Client: Which surface of the target does this nanobody cover?

Consultant: The target is a conserved phage C-terminal domain-containing protein from Adlercreutzia equolifaciens. The nanobody covers an acidic stretch near the start of the chain, a neighbouring helix, and a patch bearing lysine and arginine. All the structures here are models, and every effect on binding is computed from them rather than measured.

Client: Here are the sequences, each numbered sequentially, without an antibody numbering scheme.

Target: QEQETRPAEPPEPSVFDVAEPSDEDVRRVVSCINRVARKRLSADTPSVREPIAIRLAQGRTVDELCSVATCKARQWAGWEQAKARLVPKTLFGRKFDEYLADAEEGGGSDAEDERYSGAW

Starting nanobody: QVQLVESGGGSVQAGGSLRLSCAASGYTFSEGAVGWFRQAPGKEREGVAALVWELGFTYYADSVKGRFTVSLDNAKNTVYLQMNSLKPEDTALYYCAAPSPSRRLSVFRRHFAYWGQGTQVTVSA

Computed backbone of the complex, before any changes:
């Protein structure tokens, strides 16, 4: 039995060689985080900028990153340590894929169904 | 003054394994990015893997994903590239590299400023 080639899936972009995201896109994500987490992060700080830049370079959009921040700000509301964790290093770090999946389930076309506090 | 020194290269048969090391002085791998690159004769240098320890970020090129693993030993300030299931097309000079201080967490190619001398990996059929 001959083995057929499968339809090619697009390769993941090489992180070394993708175009760097614009400063404007990075600032838009920082502004969103500052608003939803009530912070004053600077896009010039490497620990703020680079986690955002990496995810944008991998093909994520400003809206997707903001949805993660918004989703976690809501889910972690009332937790005393939440404010310290609502930063790019945490939001877009080791658990990013998990947090993005959570945001997509709760934030997409069903945004109107996510009414309210207490849905933890 | 930053110095990166690769070691662990050698010759193996296809299907074999090797572990490369990159030791640094003047650079702390837990505080910055590191990348592994390779260049075969007559080809352009290509990125193979990256680690940004502080961000919990790893990356692998499609050609090595599932076969290569990058790791860091903080106590020795040494990054490793474990290479399993080696193929003849993995034959290359392997370099570790680190970005300039102003972009210490960056993985974009143009920001990589410090490079080791390279260690040769040869995989025979």
């Amino acid at each position: 039995q001959e083995q057929e080639t499968r339809p090619a899936e697009p390769p993941e972009p090489s992180v070394f060689d993708v175009a760097e995201p614009s400063d404007e896109d990075v600032r838009r994500v920082v502004s969103c985080i500052n608003r939803v987490a009530r912070k004053r992060l600077s896009a010039d700080t490497p620990s703020v900028r680079e986690p955002i830049a990496i995810r944008l370079a991998q093909g994520r959009t400003v809206d997707e990153l903001c949805s993660v921040a918004t989703c976690k700000a809501r889910q972690w509301a009332g937790w005393e340590q939440a404010k310290a964790r609502l930063v790019p290093k945490t939001l877009f770090g080791r658990k990013f894929d998990e947090y993005l999946a959570d945001a997509e389930e709760g934030g997409g076309s069903d945004a109107e169904d996510e009414r309210y506090s207490g849905a933890w | 003054q930053v110095q990166l020194v690769e070691s662990g290269g050698g010759s193996v048969q296809a299907g074999g394994s090797l572990r490369l090391s990159c030791a640094a002085s003047g650079y702390t791998f837990s505080e910055g990015a590191v990348g592994w690159f390779r260049q075969a004769p007559g080809k352009e240098r290509e990125g193979v893997a990256a680690l940004v320890w502080e961000l919990g970020f790893t990356y692998y090129a499609d050609s090595v994903k599932g076969r290569f693993t990058v790791s860091l030993d903080n106590a020795k300030n040494t990054v490793y590239l474990q290479m399993n299931s080696l193929k003849p097309e993995d034959t290359a000079l392997y370099y570790c590299a680190a970005p300039s201080p102003s972009r210490r967490l960056s993985v974009f190619r143009r920001h990589f400023a410090y490079w080791g001398q390279g260690t040769q990996v040869t995989v025979s059929a």

The starting nanobody is our baseline until an edit improves on it. What does S106K do?

Consultant: It ranks far lower. Binder Ser106, in CDR3, only grazes target Glu50, and the lysine variant has no reliable modelled placement. A long, charged side chain may be hard to accommodate here, but there are no new contacts to confirm that.

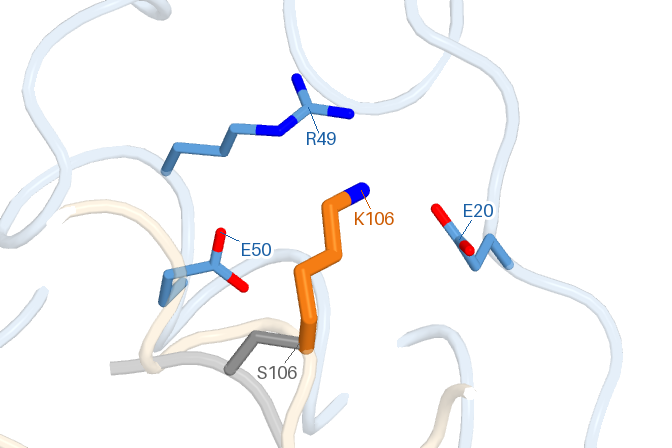
S106K laid onto the baseline pose, with the old side chain in gray, the new one in orange, and target Glu20, Arg49 and Glu50 in blue. In every panel, a dashed line is a polar contact in that particular model; the text follows the consensus of the predictions, so the two can differ.

Client: What about F57Q/S106A?

Consultant: The pair underperforms badly in silico. In the baseline, CDR2 Phe57 rests against target Ile54, while binder Ser106 skims target Glu50. The variant cannot be placed with confidence. Losing a hydrophobic contact could matter, but so could losing the serine, and this step cannot separate them.

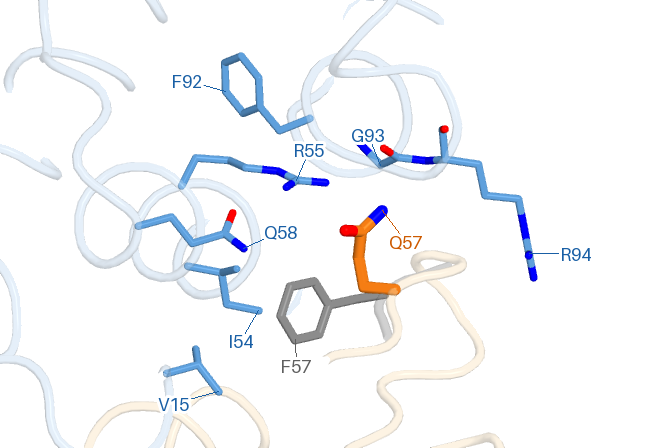
F57Q laid onto the baseline pose, near target Ile54, Gln58, Gly93 and Arg94.

Client: And G56R/L105F?

Consultant: Predicted affinity decreases. CDR2 Gly56 hardly reaches target Arg94, whereas the new arginine lies against it, bringing positive charges together. In CDR3, Phe105 keeps the leucine's contacts with target Ser47 and Glu50 and adds a backbone hydrogen bond to that glutamate. Repulsion is a plausible cause, though the larger ring may contribute.

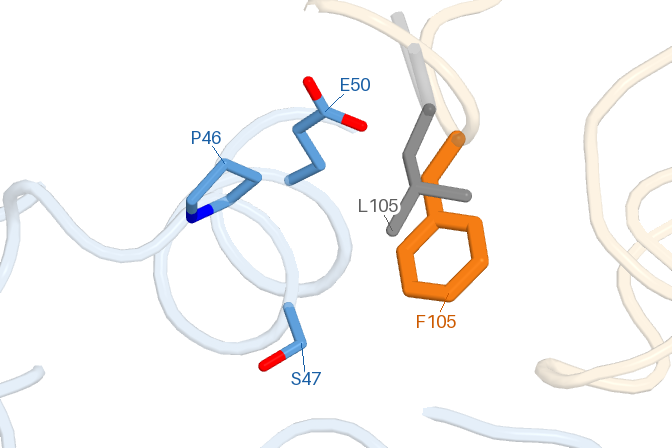
L105F beside target Pro46, Ser47 and Glu50.

Client: How does G56E/Y59L fare?

Consultant: It outperforms the baseline in silico, and both edits carry forward. Binder Glu56 forms a salt bridge with target Lys89, which glycine cannot do. Also in CDR2, Leu59 keeps the tyrosine's contacts with target Val15 and Phe16 but leaves Ser14.

Nearby, binder Glu54 trades packing against target Lys89 for a backbone hydrogen bond to it. Binder Val107 shifts from target Val15 to Ile54, and binder Phe108 leaves target Val18. An acid probably suits this basic patch, but neither edit can take the credit alone.

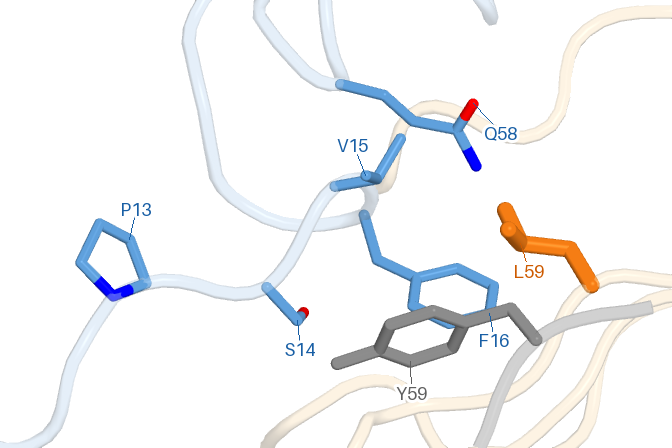
Y59L with target Ser14, Val15, Phe16 and Gln58.

Client: What happens with A50V/R109I?

Consultant: This is expected to be a weaker binder. CDR3 Arg109 makes a backbone-to-backbone hydrogen bond with target Phe16 and a salt bridge with target Asp17, while isoleucine only brushes those residues. In CDR2, Val50 touches target Phe16 as alanine does. The lost polar bonds are the visible suspect, although the valine's share is unknown.

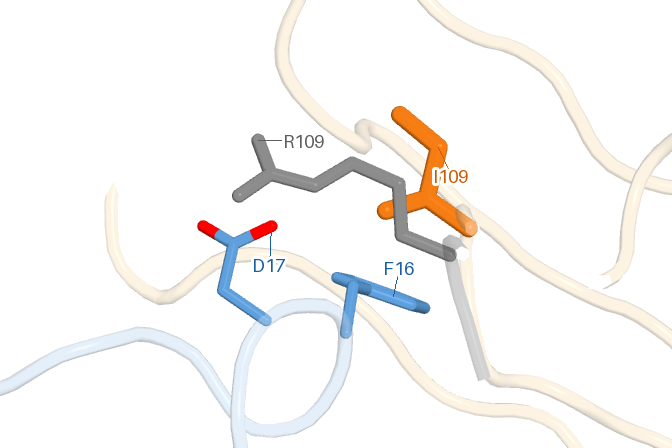
R109I next to target Phe16 and Asp17.

Client: What does A33S do?

Consultant: It ranks higher and joins the baseline. Neither alanine nor serine at this CDR1 position has a lasting contact with the target. The differences appear in CDR2: Phe57 gains target Pro51 and Gly93, and binder Leu59 moves from target Val15 to Ile54. The effect is presumably indirect, perhaps through how the loops settle.

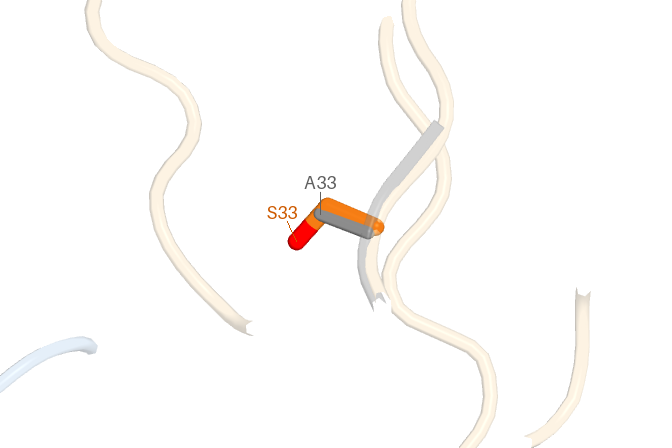
A33S, with no target residue close enough to be drawn.

Client: And L105D/V107I?

Consultant: That step is predicted to be strongly deleterious. Binder Leu105 lies across target Pro46, Ser47 and Glu50, and binder Val107 contacts target Phe16 and Ile54. No dependable pose emerges for the variant. Aspartate would put a negative charge near target Glu50, and isoleucine might crowd its neighbours, but both ideas are inferences from the baseline.

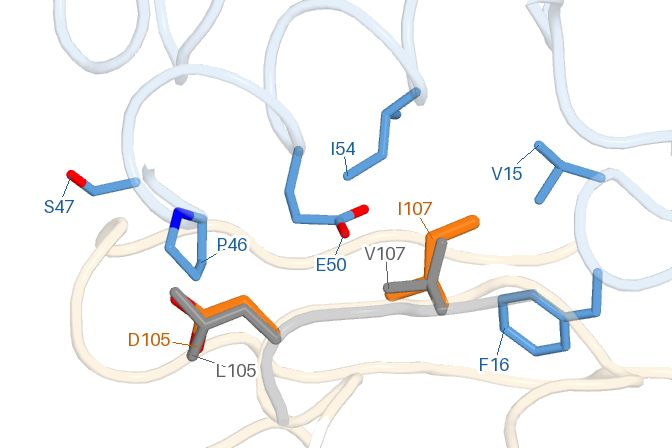
L105D/V107I among target Phe16, Pro46, Ser47, Glu50 and Ile54.

Client: How about E54V?

Consultant: It ranks lower. This CDR2 residue hydrogen-bonds to target Lys89 through its backbone, and valine preserves that bond, so the contacts do not explain the result. The glutamate's charge may be useful near the lysine even without a direct salt bridge.

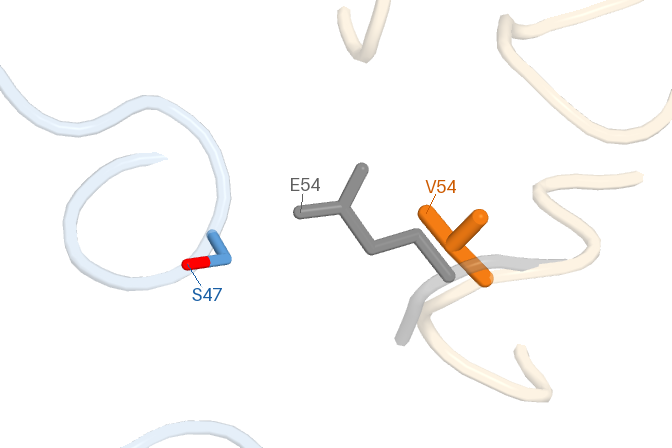
E54V with target Ser47.

Client: What follows from V107P?

Consultant: Predicted affinity decreases sharply. Binder Val107 touches both target Phe16 and Ile54, linking the acidic stretch to the helix, whereas proline retains only Ile54. Binder Leu59 also slips from target Ile54 to Val15. Proline restricts the backbone and removes its amide hydrogen, so a distorted CDR3 may add to the lost packing.

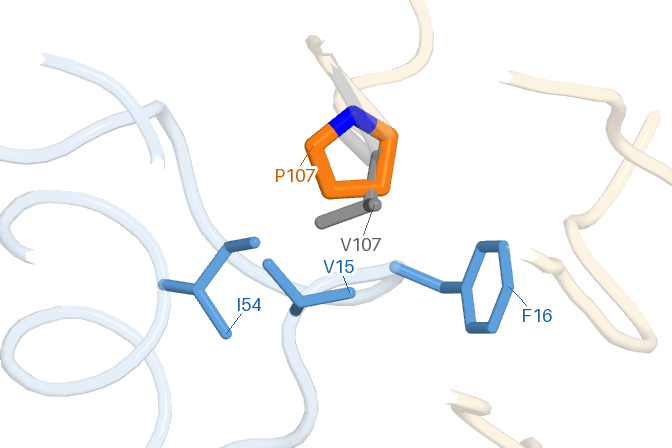
V107P beside target Val15, Phe16 and Ile54.

Client: And F57L?

Consultant: It is predicted to be beneficial and is carried forward. Binder Phe57 contacts target Pro51, Ile54 and Gly93, while leucine keeps only Gly93. The contacts alone do not account for the gain. A smaller hydrophobic side chain may simply sit more comfortably here.

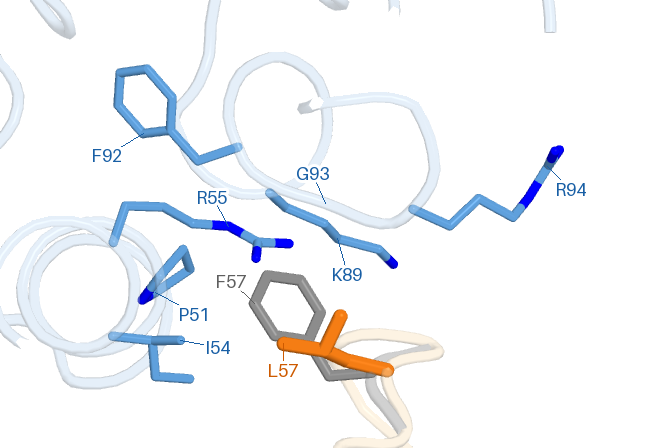
F57L amid target Pro51, Ile54, Lys89 and Gly93.

Client: What is the effect of S106N/R109M?

Consultant: The variant underperforms in silico. Binder Asn106, like serine, only skims target Glu50. Binder Met109 has no persistent target contact, giving up the arginine's bonds to target Phe16 and Asp17.

Binder Arg104 gains target Pro46, but framework Gly47 loses its backbone hydrogen bond to target Asp17, binder Leu55 leaves target Ser47, and binder Val107 leaves target Phe16. Removing the arginine looks the likelier cause, though the edits are not separated.

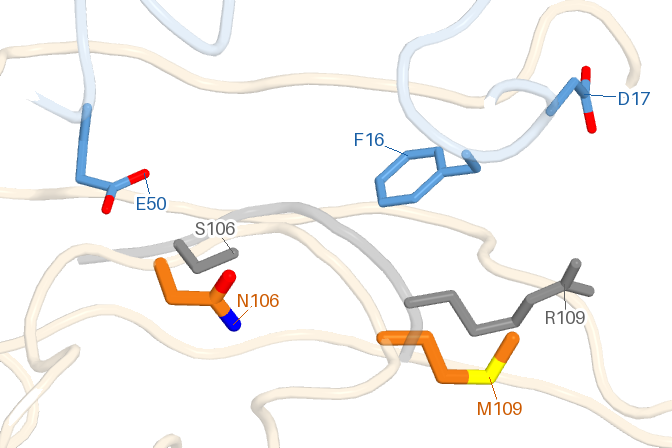
S106N/R109M with target Phe16, Asp17 and Glu50.

Client: What about R109T on its own?

Consultant: It ranks lower. Threonine retains the backbone-to-backbone bond with target Phe16 and adds hydrogen bonds to that backbone and to target Asp17. However, the salt bridge disappears, as do the contacts of binder Gly47 with target Asp17 and binder Val107 with target Phe16. This isolated edit suggests that neutral hydrogen bonds cannot replace arginine's charge and reach.

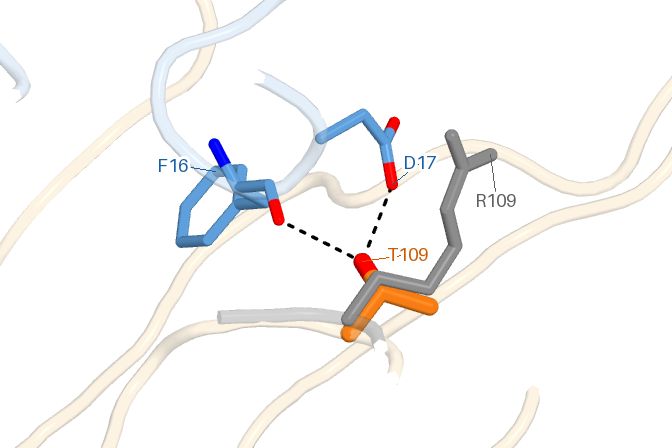
R109T beside target Phe16 and Asp17.

Client: How does L105T compare with the baseline?

Consultant: It is expected to be a much weaker binder. Threonine still touches target Pro46 and Glu50 and hydrogen-bonds to target Arg49 and Glu50, but loses the leucine's contact with target Ser47.

CDR2 also shifts. Binder Glu54 loses its bond to target Lys89, binder Leu55 trades target Pro51 for Glu50, and binder Leu57 leaves target Gly93. Leucine's larger nonpolar surface may seat the nanobody on the helix in a way that the added hydrogen bonds do not.

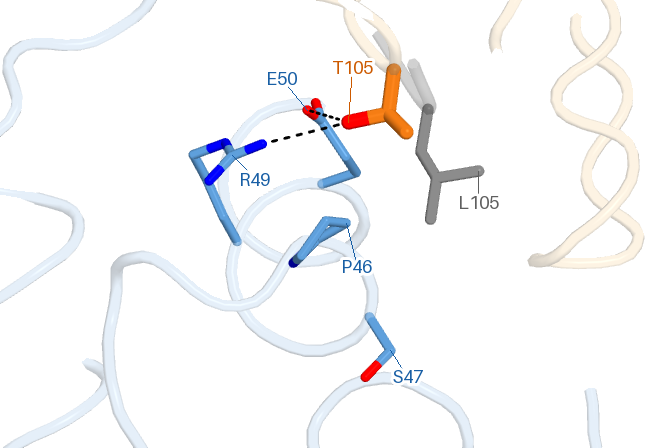
L105T with target Pro46, Ser47, Arg49 and Glu50.

Client: And L105D alone?

Consultant: Predicted affinity decreases steeply. Aspartate loses the leucine's contacts with target Pro46 and Ser47 and remains against Glu50, another acid. Reduced packing and unfavorable charge could both contribute. This edit is enough for a large predicted loss, so the earlier pairing tells us little about V107I.

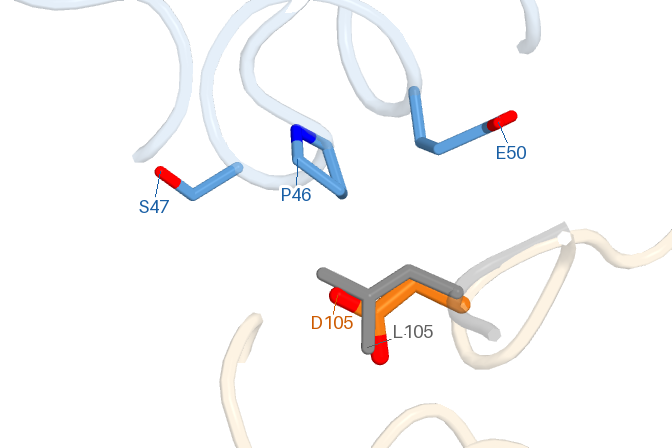
L105D near target Pro46, Ser47 and Glu50.

Client: What does A50F do?

Consultant: It ranks far lower. Binder residue 50 contacts target Phe16 either way, and binder Ala61 now reaches that ring too. Yet binder Val107 loses it, binder Gly47 loses its bond to target Asp17, and binder Leu55 leaves target Ser47. The likely reading is that alanine leaves room for the target's ring, while added bulk displaces the surrounding contacts.

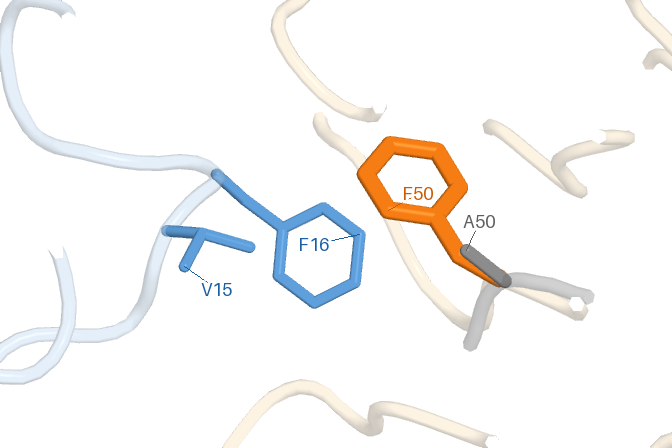
A50F next to target Val15 and Phe16.

Client: How about L57Y/V107A?

Consultant: It underperforms by a wide margin in silico. Binder Tyr57 exchanges the leucine's contact with target Gly93 for packing against Ile54 and a hydrogen bond to Gln58. Binder Ala107 loses target Ile54 and scarcely reaches Phe16. Binder Leu59 moves from target Ile54 to Val15, and binder Gly47 releases target Asp17.

Shrinking the valine probably leaves a hydrophobic gap, in keeping with the proline result, but the tyrosine may also carry a cost.

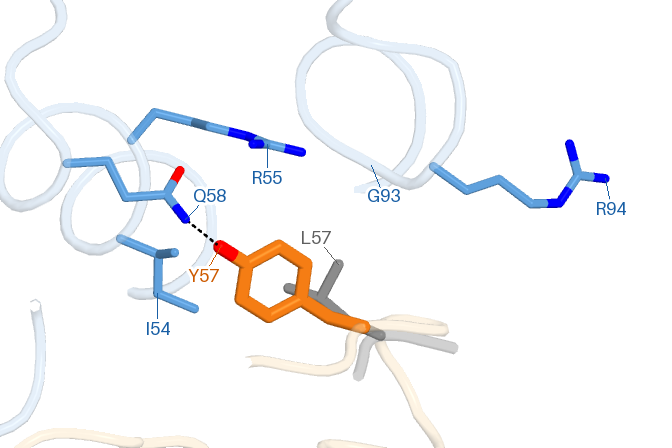
L57Y among target Ile54, Arg55, Gln58, Gly93 and Arg94.

Client: Which design is best overall?

Consultant: The one carrying A33S/G56E/F57L/Y59L. It ranks far higher than the start, and its interface is predicted with confidence, though whether it really binds is unknown.

Final nanobody: QVQLVESGGGSVQAGGSLRLSCAASGYTFSEGSVGWFRQAPGKEREGVAALVWELELTLYADSVKGRFTVSLDNAKNTVYLQMNSLKPEDTALYYCAAPSPSRRLSVFRRHFAYWGQGTQVTVSA

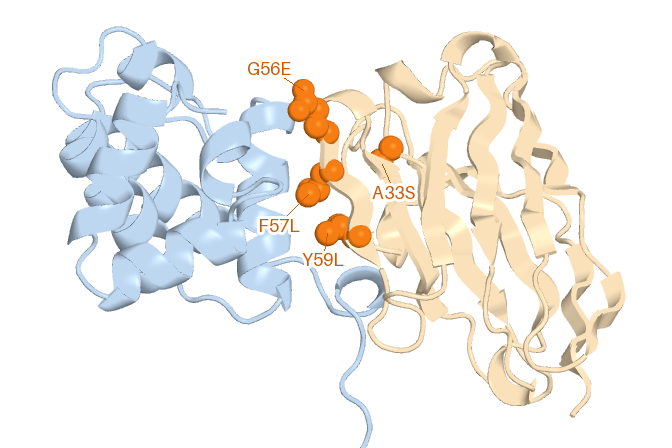
The whole final complex, with the target in pale blue, the binder in pale orange, and side chains that differ from the start as orange spheres.

Client: So what does this target want from a binder?

Consultant: The predictions favor a closely fitted hydrophobic centre. Binder Ala50, Leu59 and Val107 surround target Phe16, with the leucine and valine also reaching target Ile54. Along the helix, they favor leucine at binder position 105. Binder Leu55 and Phe108 also lie on that helix, though no edit tests them.

Around this centre, they favor complementary charge, with binder Arg109 against target Asp17. Binder Arg103 pairs with target Glu20 and Glu50, and binder Arg110 with target Glu20, but these too are untested. In CDR2, the preferred residues are Glu54, Leu57 and the combination of Glu56 with Leu59, although the salt bridge from binder Glu56 does not persist in the final model. Serine is favored at binder position 33, apparently indirectly.

The predictions argue against a bulky ring at binder position 50, valine at 54, small polar or acidic residues at 105, lysine at 106, proline at 107, and replacing Arg109. Extra hydrogen bonds or contacts are a poor guide when the surrounding packing is lost.